Student: The target is the abasic site processing protein from Shewanella: MCGRLNVISDPLCDWVSGQLGIKFHSETNNDLRPTQQLGTIALDGGALQQVDASWGIKPDWAKRLMINAQAETVRQKRTFAQAFAQHRAVVPCSGWYEWQQAGGAKQKYLFQGRDGQPLLMAGILYPQIDGSHALVTLTTKPVTSCAPYHHRMPLLIEPQALDFWFHSQPHELDALLIASETPLSIQAC
The starting binder is: MLLAYFKKKGYTFKDLFKLYKSLARRIRRSKSLNKKEKRKLIRKTRRNFFRFFREYRKILKKKQ

Folding the sequences together gives this model.
Amino acid sequence: MCGRLNVISDPLCDWVSGQLGIKFHSETNNDLRPTQQLGTIALDGGALQQVDASWGIKPDWAKRLMINAQAETVRQKRTFAQAFAQHRAVVPCSGWYEWQQAGGAKQKYLFQGRDGQPLLMAGILYPQIDGSHALVTLTTKPVTSCAPYHHRMPLLIEPQALDFWFHSQPHELDALLIASETPLSIQAC
Amino acid sequence: MLLAYFKKKGYTFKDLFKLYKSLARRIRRSKSLNKKEKRKLIRKTRRNFFRFFREYRKILKKKQ
Repeated sequence: MCGRLNVISDPLCDWVSGQLGIKFHSETNNDLRPTQQLGTIALDGGALQQVDASWGIKPDWAKRLMINAQAETVRQKRTFAQAFAQHRAVVPCSGWYEWQQAGGAKQKYLFQGRDGQPLLMAGILYPQIDGSHALVTLTTKPVTSCAPYHHRMPLLIEPQALDFWFHSQPHELDALLIASETPLSIQAC
Repeated sequence: MLLAYFKKKGYTFKDLFKLYKSLARRIRRSKSLNKKEKRKLIRKTRRNFFRFFREYRKILKKKQ
């Protein structure tokens, strides 16, 4: 379901700050859930800044919280298209969790970058009337290594593509809206 | 503005080409696209980057 994150502040915060040249701060949360607040990175005034956001949107017409958008259709879906055009973000994290049904019980797995490499998940922000922000993260069809565990995975953006992610027009981003073959480690927990 | 940002950050043509190559590799390695879809997307990506190279050359030649 791409709805549980692992955030370990050390070394994540120093890594993000070094990669992006900004000060990034995020507290350790081994079980970050929808509705909770988390750190994102987005353009504001032509420069990358940390933008804290609550995970999920609930439009008046929606019966439940919406936390994900499929990258395959994000540019066409009315709910997501404008935020994708104007409010792209990335969510620095240490990993995410999925549950796999195996017989009569579900098994939790932690997905991380190989050798503990931090991850950048693509997202879109929704500025709220009260000045806060809400976040929807993007998902894709899974890469081969993730497919046995869940039918979706987070859309991951490599650091060398961040300038392209933030500064390109929506119609130029097709190559980043497909799954990345980022080296991952997957562990039962 | 992608190219104005690239100029401000000091991107070279080699950097722009490396970015193109990384995006092309991401497409080629995809398991969710068939061969026809990959060719179409690589062609679109190449067209975009050819345009970027032309426009970036113009931007770098301006006096400002």

Tutor: Every structure and outcome here is a computed prediction, with no experiment behind it.

Student: The first mutant has R29→S and F52→V. Binder R29 rests against target E181, and F52 against F164 and E172. What happens?

Tutor: Predicted binding is weaker, so the starting design remains the parent. S29 only grazes E181, V52 has no lasting contact, and binder F49 leaves F164. Valine may be too short to reach the target, though either substitution could be responsible.

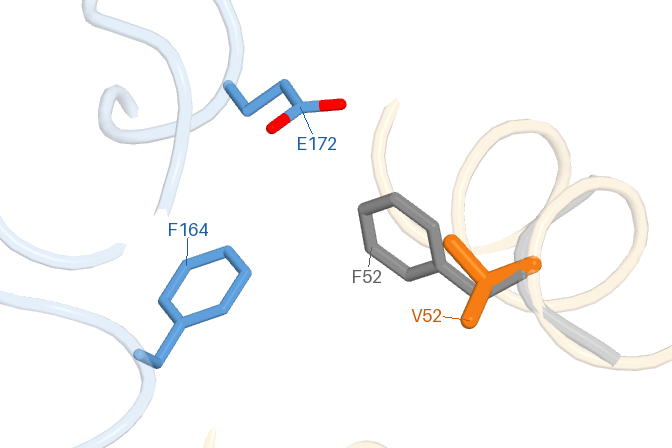
F52→V beside F164 and E172, with the old side chain gray, the new one orange and target residues blue. Each close-up shows one of several predicted models, with close polar atoms joined by dashes; the text goes by what most predictions agree on, which may be fewer bonds.

Student: What about R26→K with S30→V? R26 hydrogen-bonds to the target backbone at L156, A175, L176 and I178 and pairs with E158, while S30 brushes I178.

Tutor: It comes out far behind in the prediction. K26 keeps the bonds to A175 and I178 but loses the salt bridge, and V30 still only skims I178. Lysine has fewer hydrogen-bond donors, which may matter in this parent, but its effect isn't isolated.

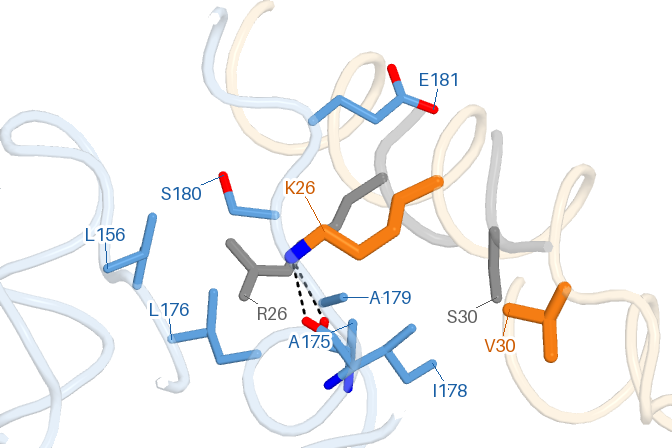
R26→K and S30→V near target L156, A175, L176 and I178 through E181.

Student: Suppose we combine L23→W, R26→L and K44→R? L23 lies against target F164, A175 and L176, R26 holds that backbone, and K44 bonds to H171 and D174.

Tutor: That is expected to reduce affinity sharply. W23 keeps the same neighbors, but L26 touches only I178, and R44 retains just the D174 salt bridge. Leucine's side chain cannot hydrogen-bond, a plausible part of the cost.

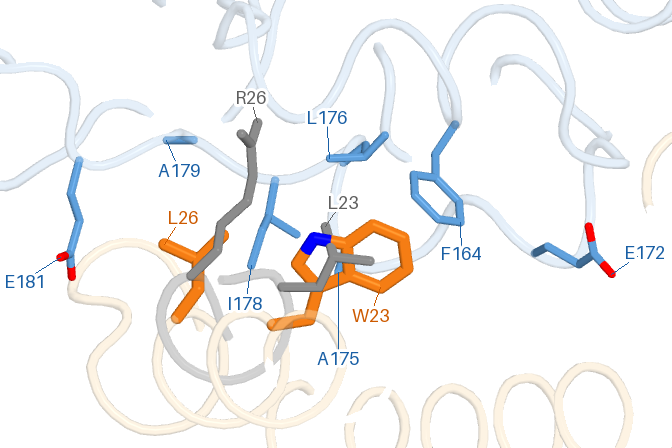
R26→L and L23→W near target F164, A175, L176 and I178.

Student: And L19→M, L41→E and R51→S? L19 contacts target F164, L41 contacts D174, and R51 forms a salt bridge with E172.

Tutor: Predicted binding is much weaker. M19 still meets F164, but E41 puts negative charge beside D174, and S51 loses the bridge. Both charge changes probably suit this acidic patch poorly.

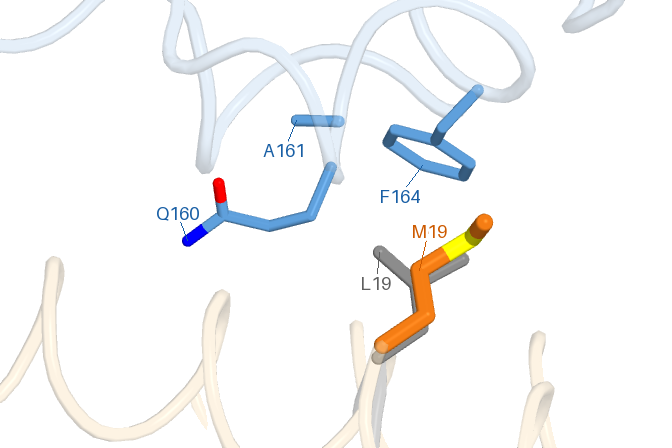
L19→M beside target Q160, A161 and F164.

Student: How do K9→T and N48→Y fare? K9 pairs with target D163, and N48 lightly touches H171 and E172.

Tutor: The pair is predicted to be strongly deleterious. T9 loses the salt bridge. Y48 reaches F164 and hydrogen-bonds to E172, but binder F52 loses contact with both, so the large ring may be crowding its neighbor.

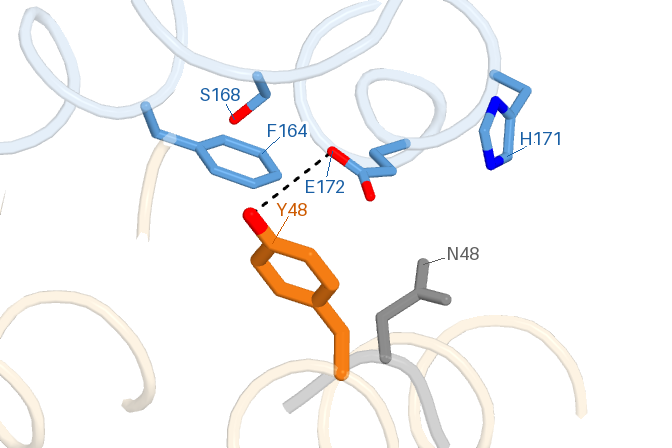
N48→Y among target F164, S168, H171 and E172.

Student: Then Y5→N with N48→L? Y5 hydrogen-bonds to target D163 and leans on H167, and N48 again has only its faint contacts.

Tutor: This mutant comes out ahead in the prediction and becomes the parent. N5 hydrogen-bonds to both D163 and H167, although binder Y11 lets go of D163. L48 settles against F164 and E172, perhaps adding nonpolar contact without tyrosine's bulk. Neither substitution can claim the gain alone.

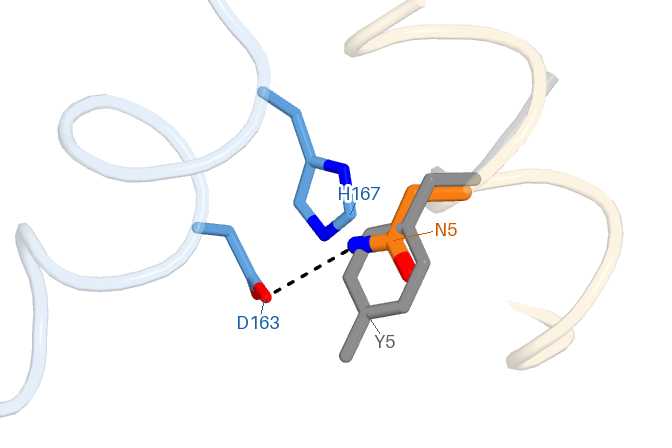
Y5→N beside target D163 and H167.

Student: What follows from S22→T, R26→E and K31→R? S22 grazes target Q160, R26 has its four backbone partners, and K31 makes a backbone hydrogen bond with E181.

Tutor: Expected affinity falls steeply. E26 gives up those partners and sits near the like-charged E181, T22 has no stable contact, and R31 just brushes T144. Glutamate probably fits badly where backbone carbonyls call for a donor.

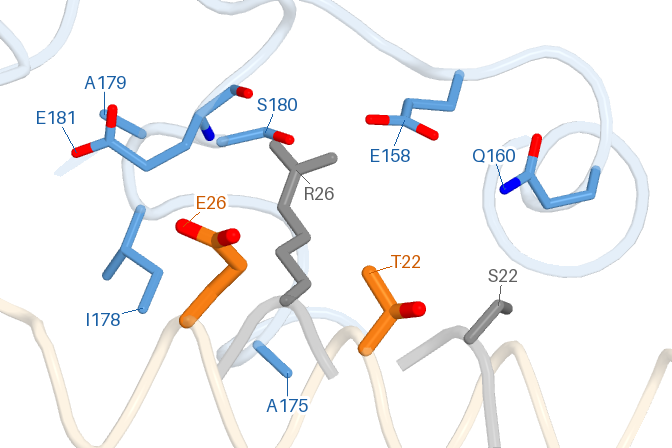
R26→E and S22→T near target E158, Q160, A175 and I178 through E181.

Student: What if L19→M and K44→R come together? L19 touches target F164, and K44 both lies against D174 and pairs with its charge.

Tutor: The prediction puts this far behind the parent. M19 touches D163 and F164, R44 keeps only the salt bridge, and binder L2 loses its hold on D163, F164 and H167. Each substitution also appeared in an earlier steep decline, but the contacts don't reveal which matters.

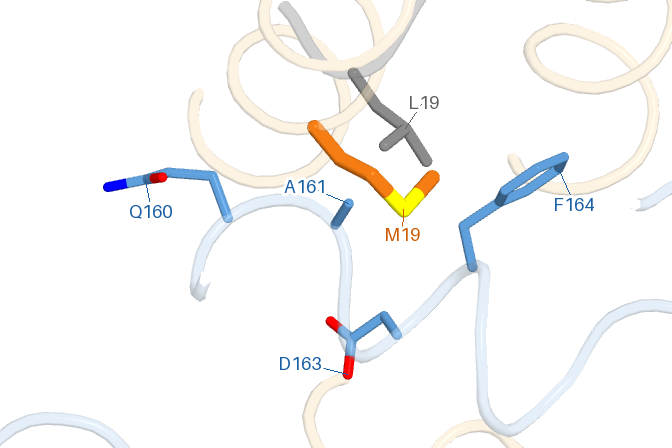
L19→M beside target Q160, A161, D163 and F164.

Student: How about M1→S, S22→F and S32→T? M1 rests on target H167, while S22 and S32 hardly reach Q160 and A179, respectively.

Tutor: Together they are expected to enhance affinity, and all three pass into the new parent. F22 spreads across E158, Q160 and A161, T32 meets V143, and S1 largely withdraws from H167. The ring plausibly covers surface that serine left open, though its share is unknown.

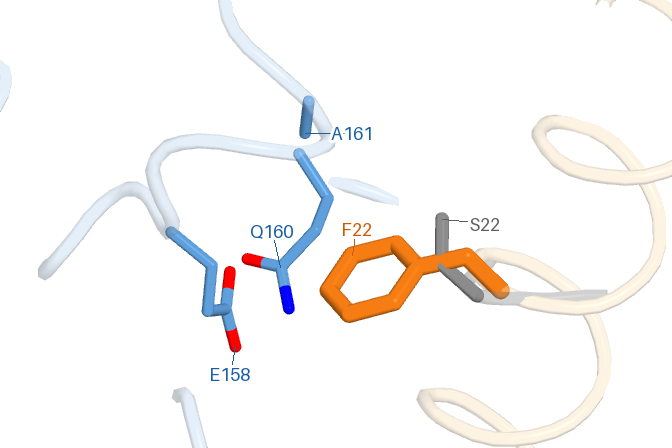
S22→F beside target E158, Q160 and A161.

Student: Now take L19→G, R29→K and K31→S. L19 sits on target F164, R29 skims E181, and K31 touches E181 and bonds to it through the backbone.

Tutor: The set is predicted to be neutral, so the parent stays. G19 nearly loses F164, K29 still skims E181, and S31 adds hydrogen bonds to T144 and E181. Either leucine is dispensable here or the new bonds compensate.

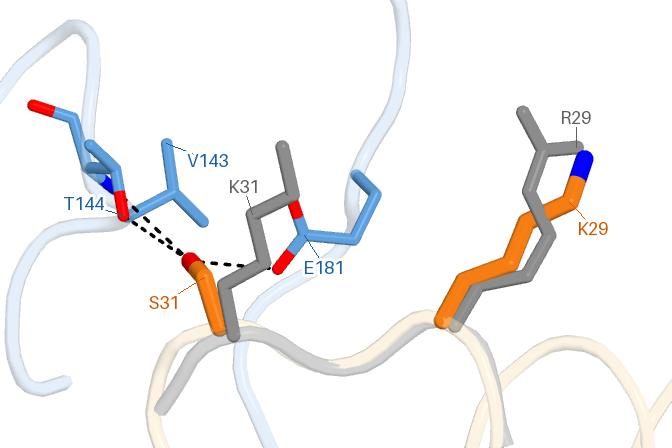
K31→S and R29→K near target V143, T144 and E181.

Student: What do I27→V and F52→H do? In this parent, I27 contacts target A175 and F52 contacts E172.

Tutor: Predicted binding is about the same, and neither is kept. V27 still reaches A175, and H52 hydrogen-bonds to E172. Histidine may offer the reach that valine lacked at 52.

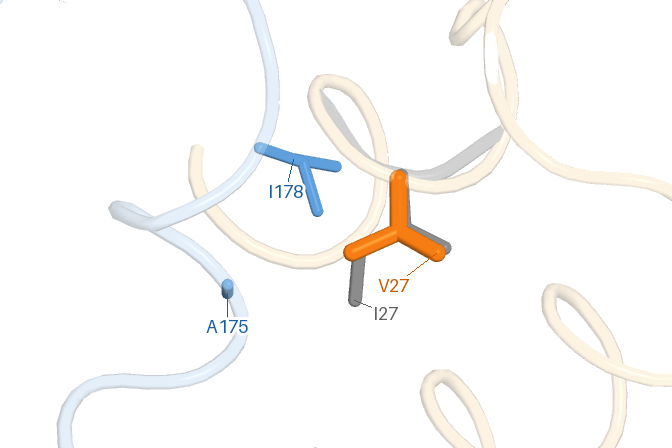
I27→V beside target A175 and I178.

Student: And R25→E, R26→K and K31→S? R25 has no regular partner, R26 binds the target backbone and E158, and K31 holds E181.

Tutor: This comes out level with the parent in the prediction. E25 makes no lasting contact, K26 keeps only its backbone bond to I178 along with some packing, and S31 again bonds to T144 and E181. Lysine at 26 is therefore tolerated in this setting.

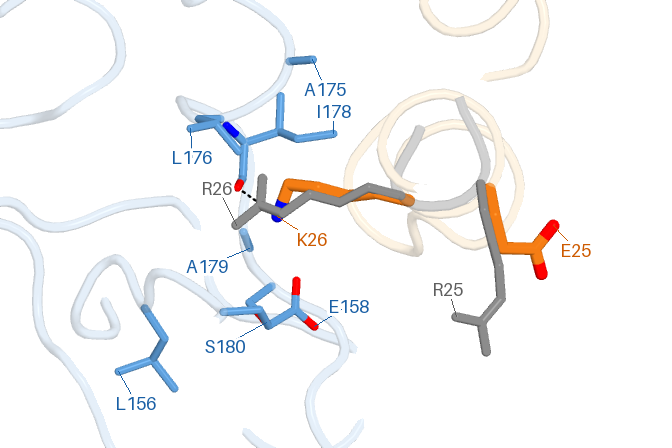
R26→K and R25→E near target L156, E158, A175, L176 and I178 through S180.

Student: What of Y20→F, I27→V and K31→S? Y20 makes no consistent contact, I27 touches target A175, and K31 touches E181.

Tutor: Expected affinity hardly moves, leaving the parent in place. F20 grazes F164, V27 keeps A175, and S31 repeats its bonds. The first two are conservative changes that probably disturb little.

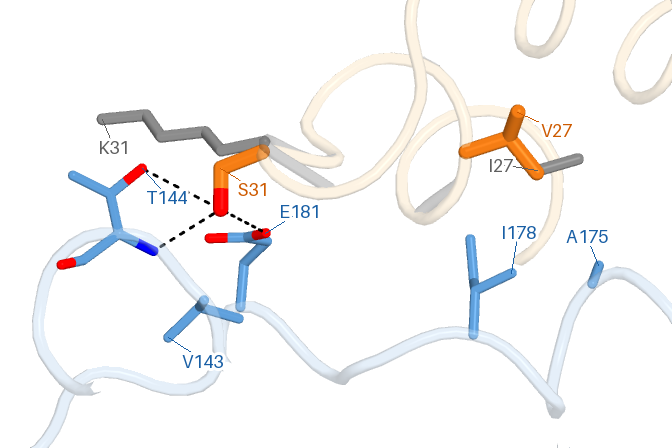
K31→S and I27→V near target V143, T144, A175, I178 and E181.

Student: Consider N5→H, K31→S and L33→M. N5 bonds to target D163 and H167, K31 to E181, and L33 lies against I178.

Tutor: Again the prediction is neutral and nothing carries forward. H5 preserves both hydrogen bonds, M33 stays on I178, and S31 bonds as before, suggesting the replacements do similar jobs. Binder K9 loses its D163 salt bridge, so that pairing may not be essential.

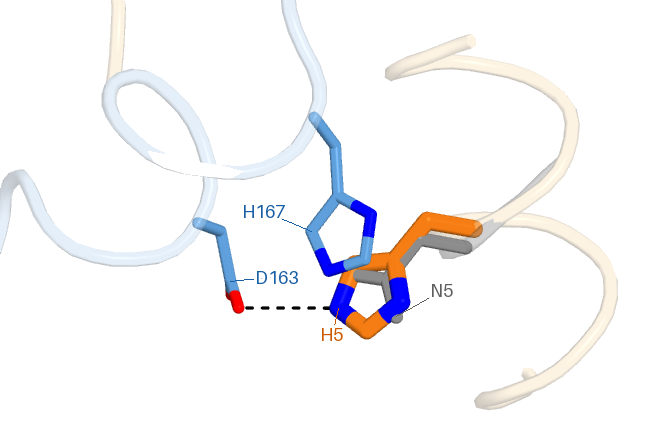
N5→H beside target D163 and H167.

Student: What about just R26→K and K31→S? R26 has its backbone bonds and its bridge to target E158, and K31 has E181.

Tutor: Predicted binding is essentially unchanged. K26 loses E158 and bonds to the backbone of I178 and A179, while S31 bonds to T144 and E181. Serine might offset a cost of lysine, but the earlier drop with R26→K also involved S30→V and a different parent, so its cause stays open.

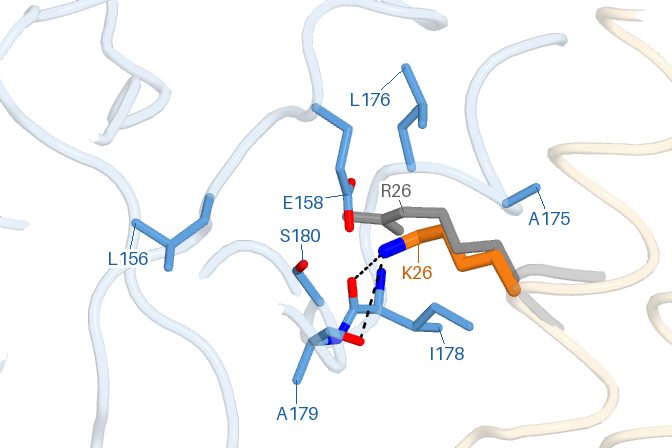
R26→K near target L156, E158, A175, L176 and I178 through S180.

Student: Which design is best overall?

Tutor: The parent carrying M1→S, Y5→N, S22→F, S32→T and N48→L, which comes out ahead of the start with a confidently predicted interface: SLLANFKKKGYTFKDLFKLYKFLARRIRRSKTLNKKEKRKLIRKTRRLFFRFFREYRKILKKKQ

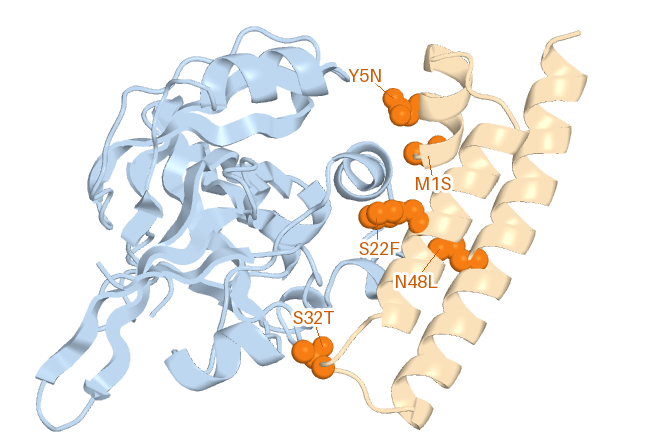
The final complex, with the target pale blue, the binder pale orange and side chains that differ from the start as orange spheres.

Student: So what does this target want from a binder?

Tutor: The predictions favor nonpolar cover over target F164, A175, L176 and I178, supplied by binder L2, L19, L23, I27, L33, L41, L48 and F49, though 19, 27 and 33 show some latitude. They also favor a ring at 22 over E158, Q160 and A161, and phenylalanine or histidine at 52 beside E172.

On the polar side, they favor a positive hydrogen-bond donor at 26 for the target backbone around I178. Arginine makes the most bonds there, and lysine is tolerated alongside S31. Asparagine or histidine at 5 links D163 and H167, while lysines at 9 and 44 pair with D163 and D174.

The things to avoid are glutamate at 26 or 41, leucine at 26, tyrosine at 48, valine at 52, and M19 with R44. These all come from combined substitutions, so each warning is an inference.